Side-chain edits in a minibinder against a phage tail assembly protein

The starting design is a 67-residue minibinder modelled with two helices lying against its target, a phage tail assembly protein from Gammaproteobacteria, or possibly one domain of that protein. All structures and outcomes here come from computation, and none from experiment.

Target: MENPNSATITLNVPIKTSDKPIGSFTMRKPSAGELRGVKLFDMMQGDTAAYIEVLPRVTNPALTKGQAASLDLSDILQVMEKVGDWFAGKSESTPAA

Starting design: NNSNTAGVLAVLARQRDRLRRARNNLIRELARESGEDREDILELIADLGEALKELEEEIEEVEEEAQ

Computed backbone of the complex, before any changes:
């Protein structure tokens, strides 16, 4: 059963590591404490710097800040859409392609 | 008439509505939270409130220019 506060992100561009590349990770809805030092409105406006700080806290496998900073644009957009859905509720009309 | 203005207002209003929903959801979460997380939730609510004030002022300015 899928946890509604958790999502699996399948990467279009795998993250290179010193071992096996990361092709997907799970991400959970950040708690308020996990957003400490980050403004939620920055994340909802698409500020990638905010995601670089938060993703290491909420991903499995846990991304480093460097790995989060290396995400392809198409993949960070997937992450941003999920975060927006968690905090603002789902969009009623069209999922972005 | 300003057809571009209508499009800009639609985009701004959509963002305003998203931020309002996020703030309202956090207020609900605060009502159910007990413990240390309350302070963190209050900070997020305040930050969204400031962002909303700025966005609502921008919408008002765009609406005034369209008249």
């Amino acid at each position: 059963m899928e946890n509604p506060n958790s999502a699996t992100i399948t990467l279009n561009v795998p993250i290179k590591t010193s071992d096996k590349p990361i092709g997907s990770f799970t991400m959970r809805k950040p708690s308020a404490g996990e957003l400490r030092g980050v403004k939620l409105f920055d994340m909802m406006q698409g500020d990638t710097a905010a995601y670089i700080e938060v993703l290491p806290r909420v991903t499995n496998p846990a991304l480093t800040k460097g790995q989060a900073a290396s995400l392809d644009l198409s993949d960070i957009l997937q992450v941003m859409e999920k975060v927006g859905d968690w905090f603002a509720g789902k969009s009623e009309s069209t999922p972005a392609a | 008439n300003n057809s571009n203005t209508a499009g800009v207002l639609a985009v701004l209003a959509r963002q305003r509505d998203r931020l309002r929903r996020a703030r309202n959801n956090l207020i609900r979460e605060l009502a159910r939270e007990s413990g240390e997380d309350r302070e963190d939730i209050l900070e997020l609510i305040a930050d969204l409130g400031e962002a909303l004030k700025e966005l609502e002022e921008e919408i008002e300015e765009v609406e005034e220019e369209a008249q």

On the binder's first helix, Leu19 rests against target Met44, and Ala22 against target Met44, Phe87 and Ala88. Binder Arg21 and Asn25 hydrogen-bond to the backbone of target Ala88 and Phe87, respectively. On the second helix, Asp40 touches target Ala32, Leu44 meets target Ala32 and Leu35, Leu48 meets target Leu40 and Phe41, and Ala51 also touches that phenylalanine. Each candidate is made from the best design so far and compared with it. All edits are in the binder.

1. Leu44Tyr ranks lower, and the starting design is kept. The leucine, on the second helix, lies against target Ala32 and Leu35, whereas with tyrosine the model cannot place the binder reliably. A long ring ending in a hydroxyl probably fits this nonpolar patch poorly.

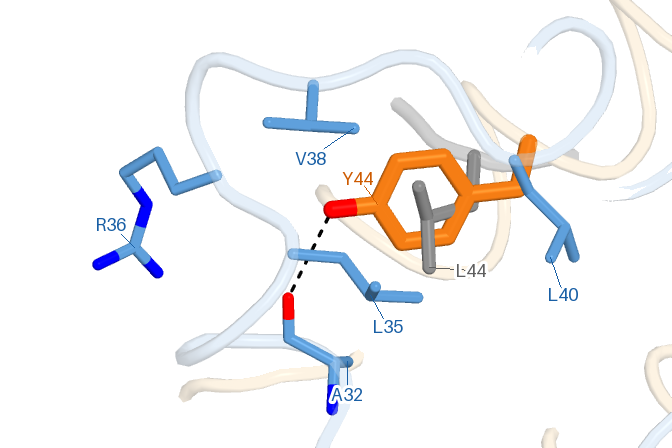
Binder edit Leu44Tyr near target Ala32, Leu35, Arg36, Val38 and Leu40, with the old side chain gray, the new one orange and target residues blue. Here and below, any dashes link polar atoms that lie close in one sampled model; the discussion ignores those that don't recur across predictions.

2. Arg14Tyr ranks higher and becomes the best design so far. The arginine, on the first helix, has no lasting partner, but tyrosine reaches target Pro95, and binder Arg21 gains contact with target Ser91. Aromatic rings sit well against proline, which may account for the gain.

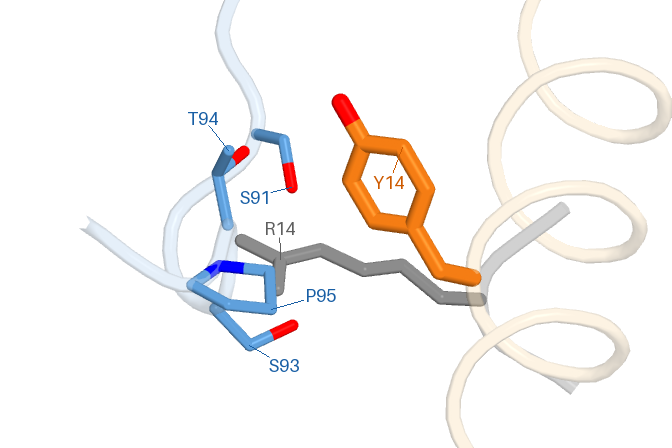
Binder edit Arg14Tyr near target Ser91, Ser93, Thr94 and Pro95.

3. Leu44Gly is computed to be strongly unfavorable and is discarded. No dependable binding arrangement emerges. Glycine leaves no side chain to cover target Ala32 and Leu35 and also tends to destabilize helices, so both packing and fold may suffer.

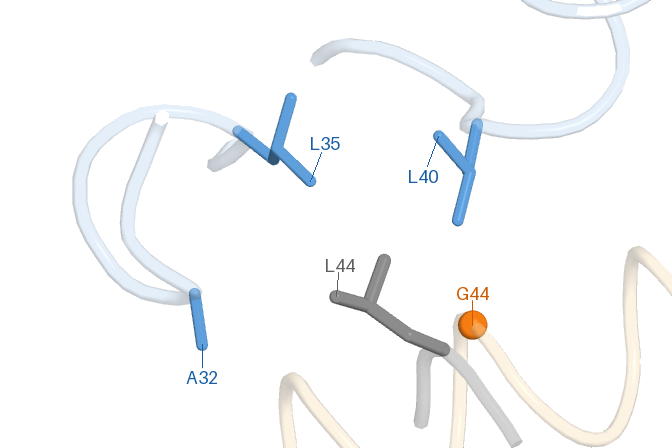
Binder edit Leu44Gly near target Ala32, Leu35 and Leu40.

4. Ala22Leu ranks far lower, so alanine stays. Its methyl group sits against target Met44, Phe87 and Ala88, and with leucine the binder's placement becomes uncertain. The first helix appears to pass too close to the target here to admit a larger side chain, even a nonpolar one.

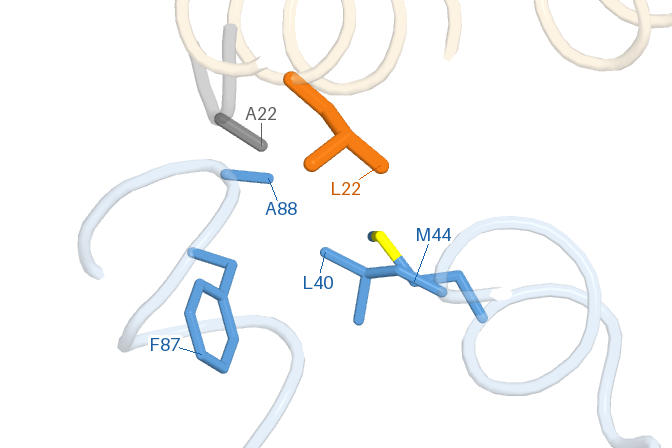
Binder edit Ala22Leu near target Leu40, Met44, Phe87 and Ala88.

5. Asn25Glu/Asp47Phe greatly reduces predicted binding and is dropped. Beforehand, binder Asn25 hydrogen-bonds to the backbone of target Phe87, and binder Asp47 forms a salt bridge with target Lys39. The candidate yields no trustworthy complex. Glutamate lacks asparagine's amide donor and phenylalanine cannot form a salt bridge, so either edit could be responsible.

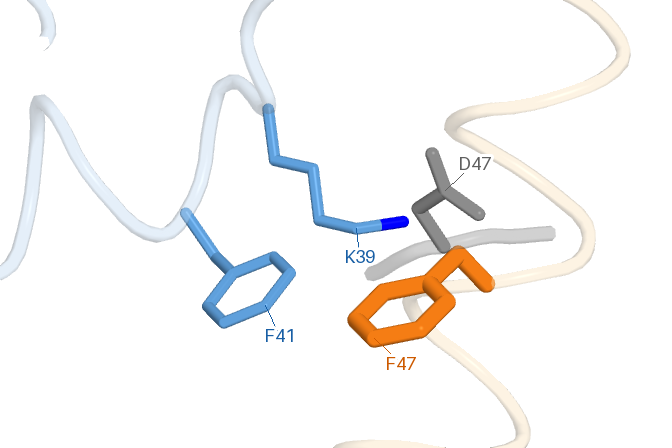
Binder edit Asp47Phe, laid onto the earlier design's pose, near target Lys39 and Phe41.

6. Leu19Thr improves the modelled interface and is carried forward. The leucine touches target Phe41 and Met44 at this stage, and threonine keeps only Phe41. Binder Gln15 now packs against and hydrogen-bonds to target Gln45, and binder Leu55 reaches target Phe41, although binder Arg21 leaves target Ser91. The shorter side chain may let its neighbors settle closer to the target.

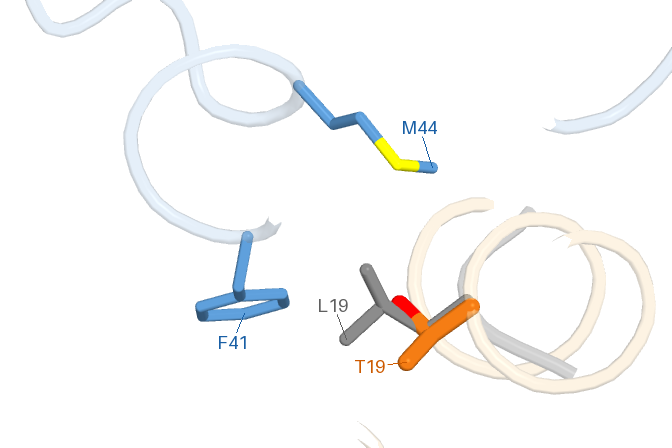
Binder edit Leu19Thr near target Phe41 and Met44.

7. Gln15Met/Leu26Glu/Asp40Asn is far inferior by the score and is not retained. Methionine trades the contacts with target Gln45 for packing on target Phe41. Binder Leu26 grazes target Leu40, and its replacement grazes target Phe87. Asn40 still touches target Ala32 and Gly33, but the salt bridge to target Arg36 gives way to a hydrogen bond. Binder Arg18 also loses target Met44. The broken charge pair and a new charge beside nonpolar residues are both plausible costs, though neither is isolated.

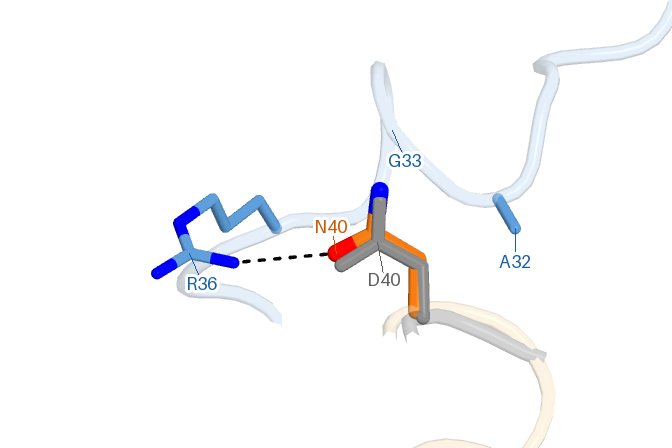
Binder edit Asp40Asn near target Ala32, Gly33 and Arg36.

8. Val8Arg/Leu55Thr is computed to be favorable and becomes the best design so far. Position 8 has no persistent target contact with either residue, and Thr55 gives up the leucine's packing on target Phe41. Binder Gln15 gains that ring as binder Thr19 loses it, and binder Glu29 forms a salt bridge with target Lys29. Contacts at the edited positions do not explain the improvement, which belongs to the pair.

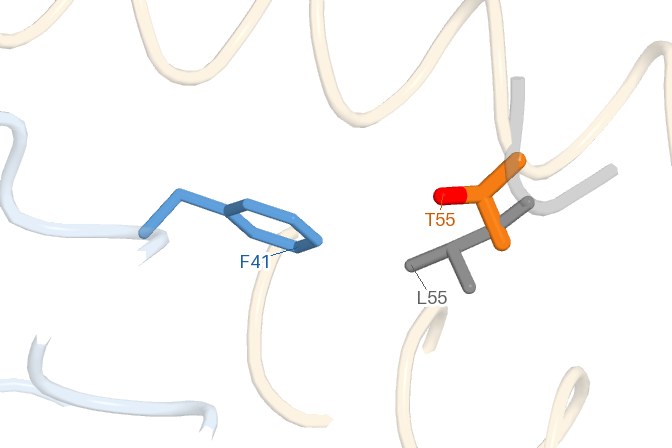
Binder edit Leu55Thr near target Phe41.

9. Arg21Tyr makes the modelled interface deteriorate sharply, and arginine is kept. In this model the arginine lies against target Ala88 and Ser91 and hydrogen-bonds to the Ala88 backbone. Tyrosine preserves only the Ala88 packing, while binder Thr19 regains target Phe41. The loss suggests that this site needs a long, flexible donor able to reach the backbone.

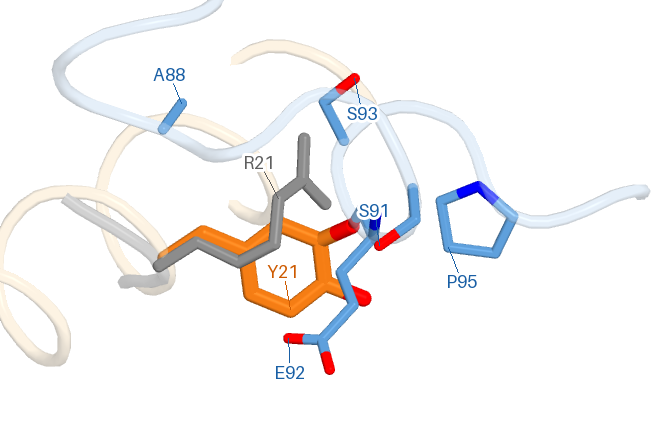
Binder edit Arg21Tyr near target Ala88, Ser91, Glu92, Ser93 and Pro95.

10. Gln15Leu/Ala51Gly/Glu63Lys improves predicted binding, and all three edits are carried forward. Leu15 gives up the hydrogen bond to target Gln45 but spreads across target Phe41, Met44 and Gln45. Gly51 only brushes target Phe41, where alanine packs, and position 63 stays clear of the interface. Binder Arg18 and Ala22 lose target Met44, with Arg18 moving to a backbone hydrogen bond and packing at target Gly84 and a salt bridge with target Asp85. Broader nonpolar cover and the repositioned arginine are likely contributors, but no single edit can be credited.

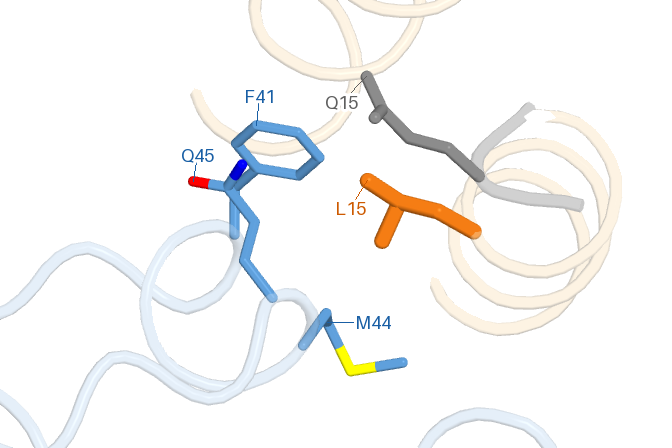
Binder edit Gln15Leu near target Phe41, Met44 and Gln45.

11. Ala13Lys/Glu29Gln leaves predicted binding essentially unchanged and is not adopted. Neither first-helix position holds a stable target contact before or after the edits. The earlier salt bridge from binder Glu29 is already absent in the best design so far, which may be why removing the charge matters little.

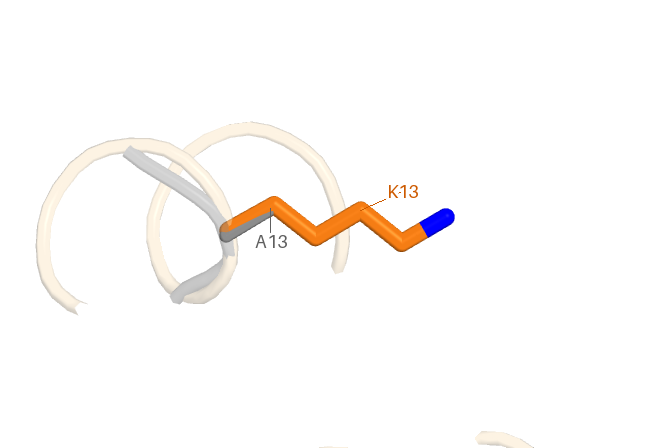
Binder edit Ala13Lys, with no target residue close enough to be drawn.

12. Arg18Lys/Arg21Asn/Asp47Gln ranks lower and is set aside. Lys18 lies against target Met44 and Ala88, without the arginine's bonds to target Gly84 and Asp85. Asn21 touches target Ala88 but misses its backbone. Gln47 stays against target Lys39 but lacks the hydrogen bonds that aspartate makes to the backbone of target Leu40 and Phe41. Binder Tyr14 regains target Pro95. All three positions stay in contact yet lose polar bonds, suggesting that proximity alone is insufficient.

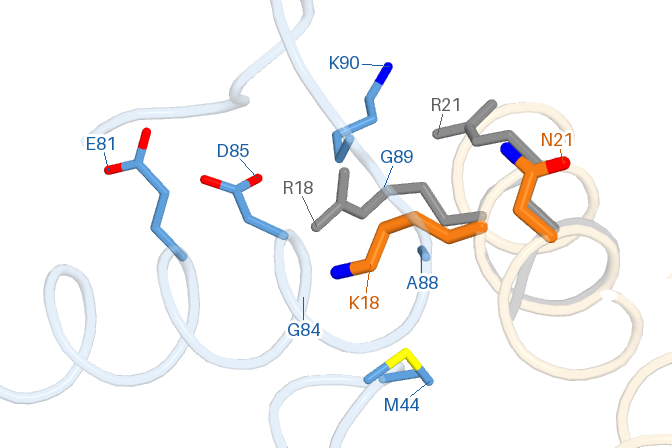
Binder edits Arg18Lys and Arg21Asn near target Met44, Glu81, Gly84, Asp85, Ala88, Gly89 and Lys90.

13. Arg21Gln/Asp47Leu/Leu48Trp is computed to be highly unfavorable and is discarded. Gln21 loses the backbone bond to target Ala88, and Leu47 abandons target Lys39, Leu40 and Phe41 for target Ala32. Trp48 keeps target Leu40 but exchanges Phe41 for Met44 and Phe87. The binder shifts: its Arg18 and Asn25 bond to the backbone of target Gly89 and Ala88, and its Leu26 meets target Phe87. Meanwhile, binder Thr19 leaves target Phe41, and binder Asp40 leaves target Ala32 and Arg36. The bulky tryptophan may force the shift, or the lost hydrogen bonds may permit it.

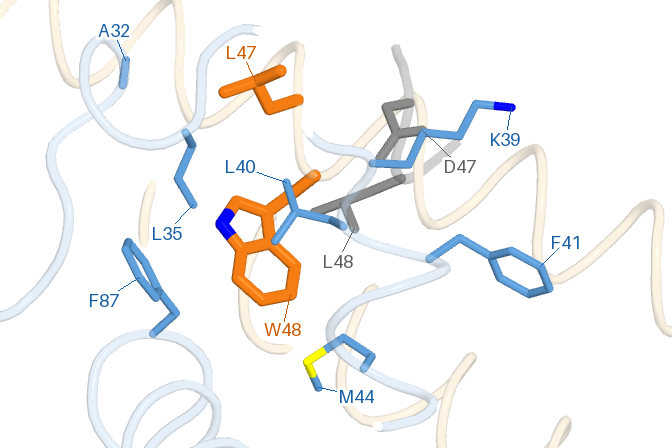
Binder edits Leu48Trp and Asp47Leu near target Ala32, Leu35, Lys39, Leu40, Phe41, Met44 and Phe87.

14. Thr19His ranks much lower, and threonine remains. Histidine adds target Met44 to the existing Phe41 contact, but binder Leu15 loses both of those residues and binder Arg18 loses its bond to target Gly84. As with leucine at position 19, a larger side chain that reaches the methionine seems to come at its neighbors' expense.

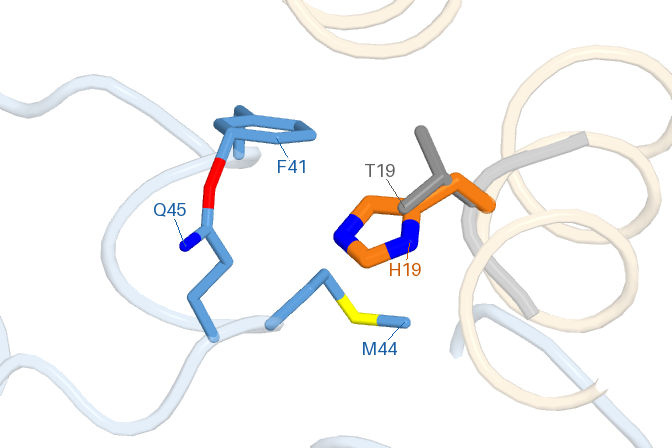
Binder edit Thr19His near target Phe41, Met44 and Gln45.

15. With Leu15Lys/Asp47Thr/Glu54Gln, predicted binding is heavily reduced, and the candidate is dropped. Lys15 retains target Gln45 but leaves target Phe41 and Met44. Thr47 loses the aspartate's backbone bonds and its contact with target Lys39, and merely skims target Phe41, as position 54 does before and after. Binder Ala22 recovers target Met44, while binder Arg18 loses the Gly84 bond. The lost nonpolar cover and the lost backbone bonds could each contribute.

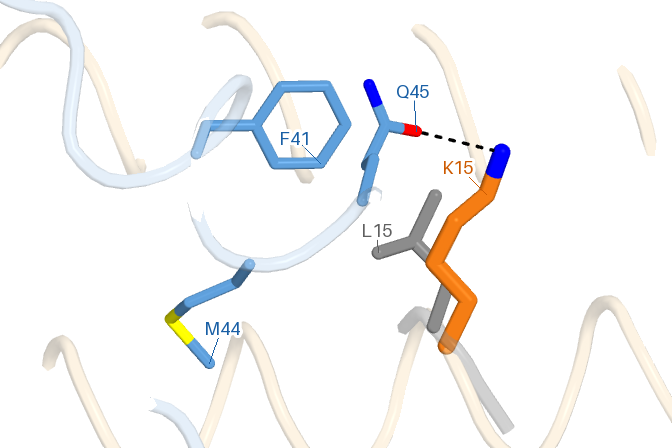
Binder edit Leu15Lys near target Phe41, Met44 and Gln45.

16. Leu44Phe is markedly inferior by the score, so leucine stays. Phenylalanine keeps target Ala32 and Leu35 and even adds target Leu40, so no lost contact explains the result. With tyrosine and glycine also ranking lower, the patch appears to prefer leucine's intermediate size and branched shape.

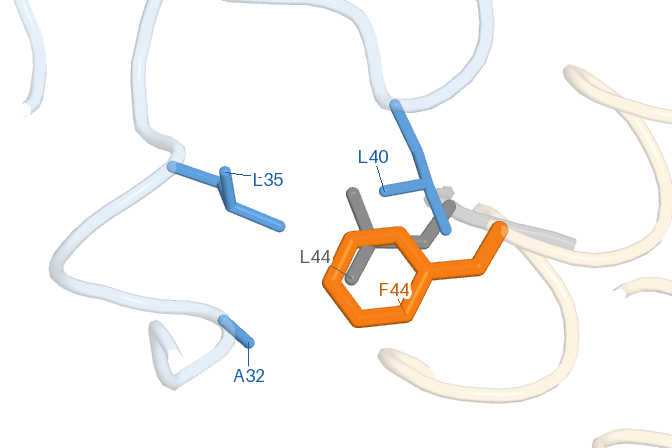
Binder edit Leu44Phe near target Ala32, Leu35 and Leu40.

17. Glu43Ala ranks about level with the best design so far, which is kept. Although it adjoins binder Leu44 on the second helix, neither glutamate nor alanine engages the target consistently. This charge seems to contribute little to the modelled interface.

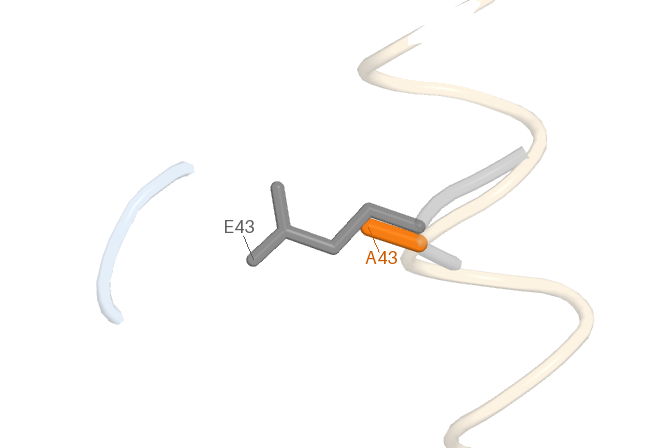
Binder edit Glu43Ala, with no target residue close enough to be drawn.

18. Asn1Ser/Ser34Gly makes no appreciable difference to predicted binding and is not carried forward. Both positions lie in loops, one at the binder's amino terminus and one between its helices. Neither has a regular target partner before or after, which is consistent with the neutral result.

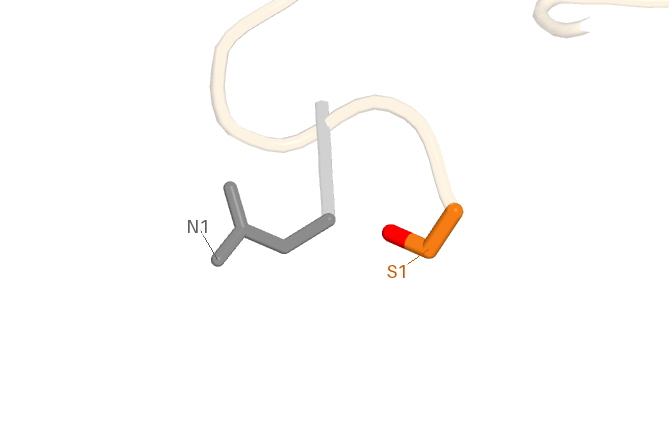
Binder edit Asn1Ser, with no target residue close enough to be drawn.

19. Ala22Tyr/Thr55Trp causes the modelled interface to deteriorate severely and is discarded. Beforehand, binder Ala22 fits against target Phe87 and Ala88, and binder Thr55 has only glancing contact with target Phe41. With both rings present, the model finds no reliable placement. Crowding at position 22 would agree with the Ala22Leu result, but the tryptophan may also contribute.

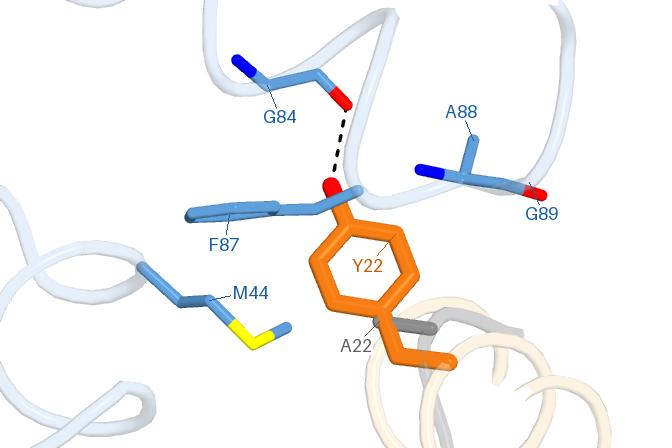
Binder edit Ala22Tyr near target Met44, Gly84, Phe87, Ala88 and Gly89.

The best design overall is candidate 10, which carries Val8Arg/Arg14Tyr/Gln15Leu/Leu19Thr/Ala51Gly/Leu55Thr/Glu63Lys. It ranks far higher than the starting design, and its interface is predicted with confidence.

Final design: NNSNTAGRLAVLAYLRDRTRRARNNLIRELARESGEDREDILELIADLGEGLKETEEEIEEVKEEAQ

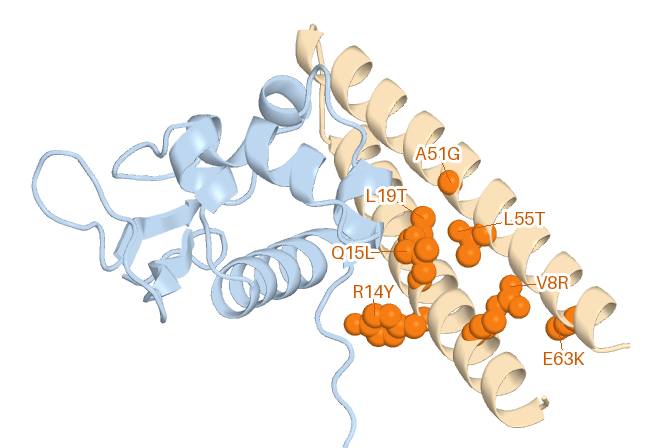
The whole final complex, with the target pale blue, the binder pale orange and side chains that differ from the start shown as orange spheres.

Against this target, the predictions favor a nonpolar center made of small and medium side chains. Binder Leu15 covers target Phe41, Met44 and Gln45, Leu48 covers target Leu40 and Phe41, and Leu44 fits target Ala32 and Leu35. A compact threonine at position 19, beside target Phe41, is preferred over leucine or histidine, and alanine suits the close approach of position 22 to target Phe87 and Ala88. At the edge, tyrosine ranks above arginine at position 14, although its contact with target Pro95 comes and goes.

Around that center, the predictions favor polar side chains that reach the target's backbone or pair with its charges. Binder Arg18 bonds to target Gly84 and Asp85, Arg21 to target Ala88, and Asn25 to target Phe87. Binder Asp40 pairs with target Arg36, and Asp47 bonds to the backbone of target Leu40 and Phe41. Among these, only Arg21 is edited alone, so the evidence for the others is less direct.

The predictions argue against extra bulk at positions 19 and 22, against aromatic rings or glycine at position 44, and against trading the polar bonds for packing alone. Combinations that include a charge at position 15 or 26, or tryptophan at position 48, also fare poorly. The edits tried at positions 1, 13, 29, 34 and 43 have little computed effect.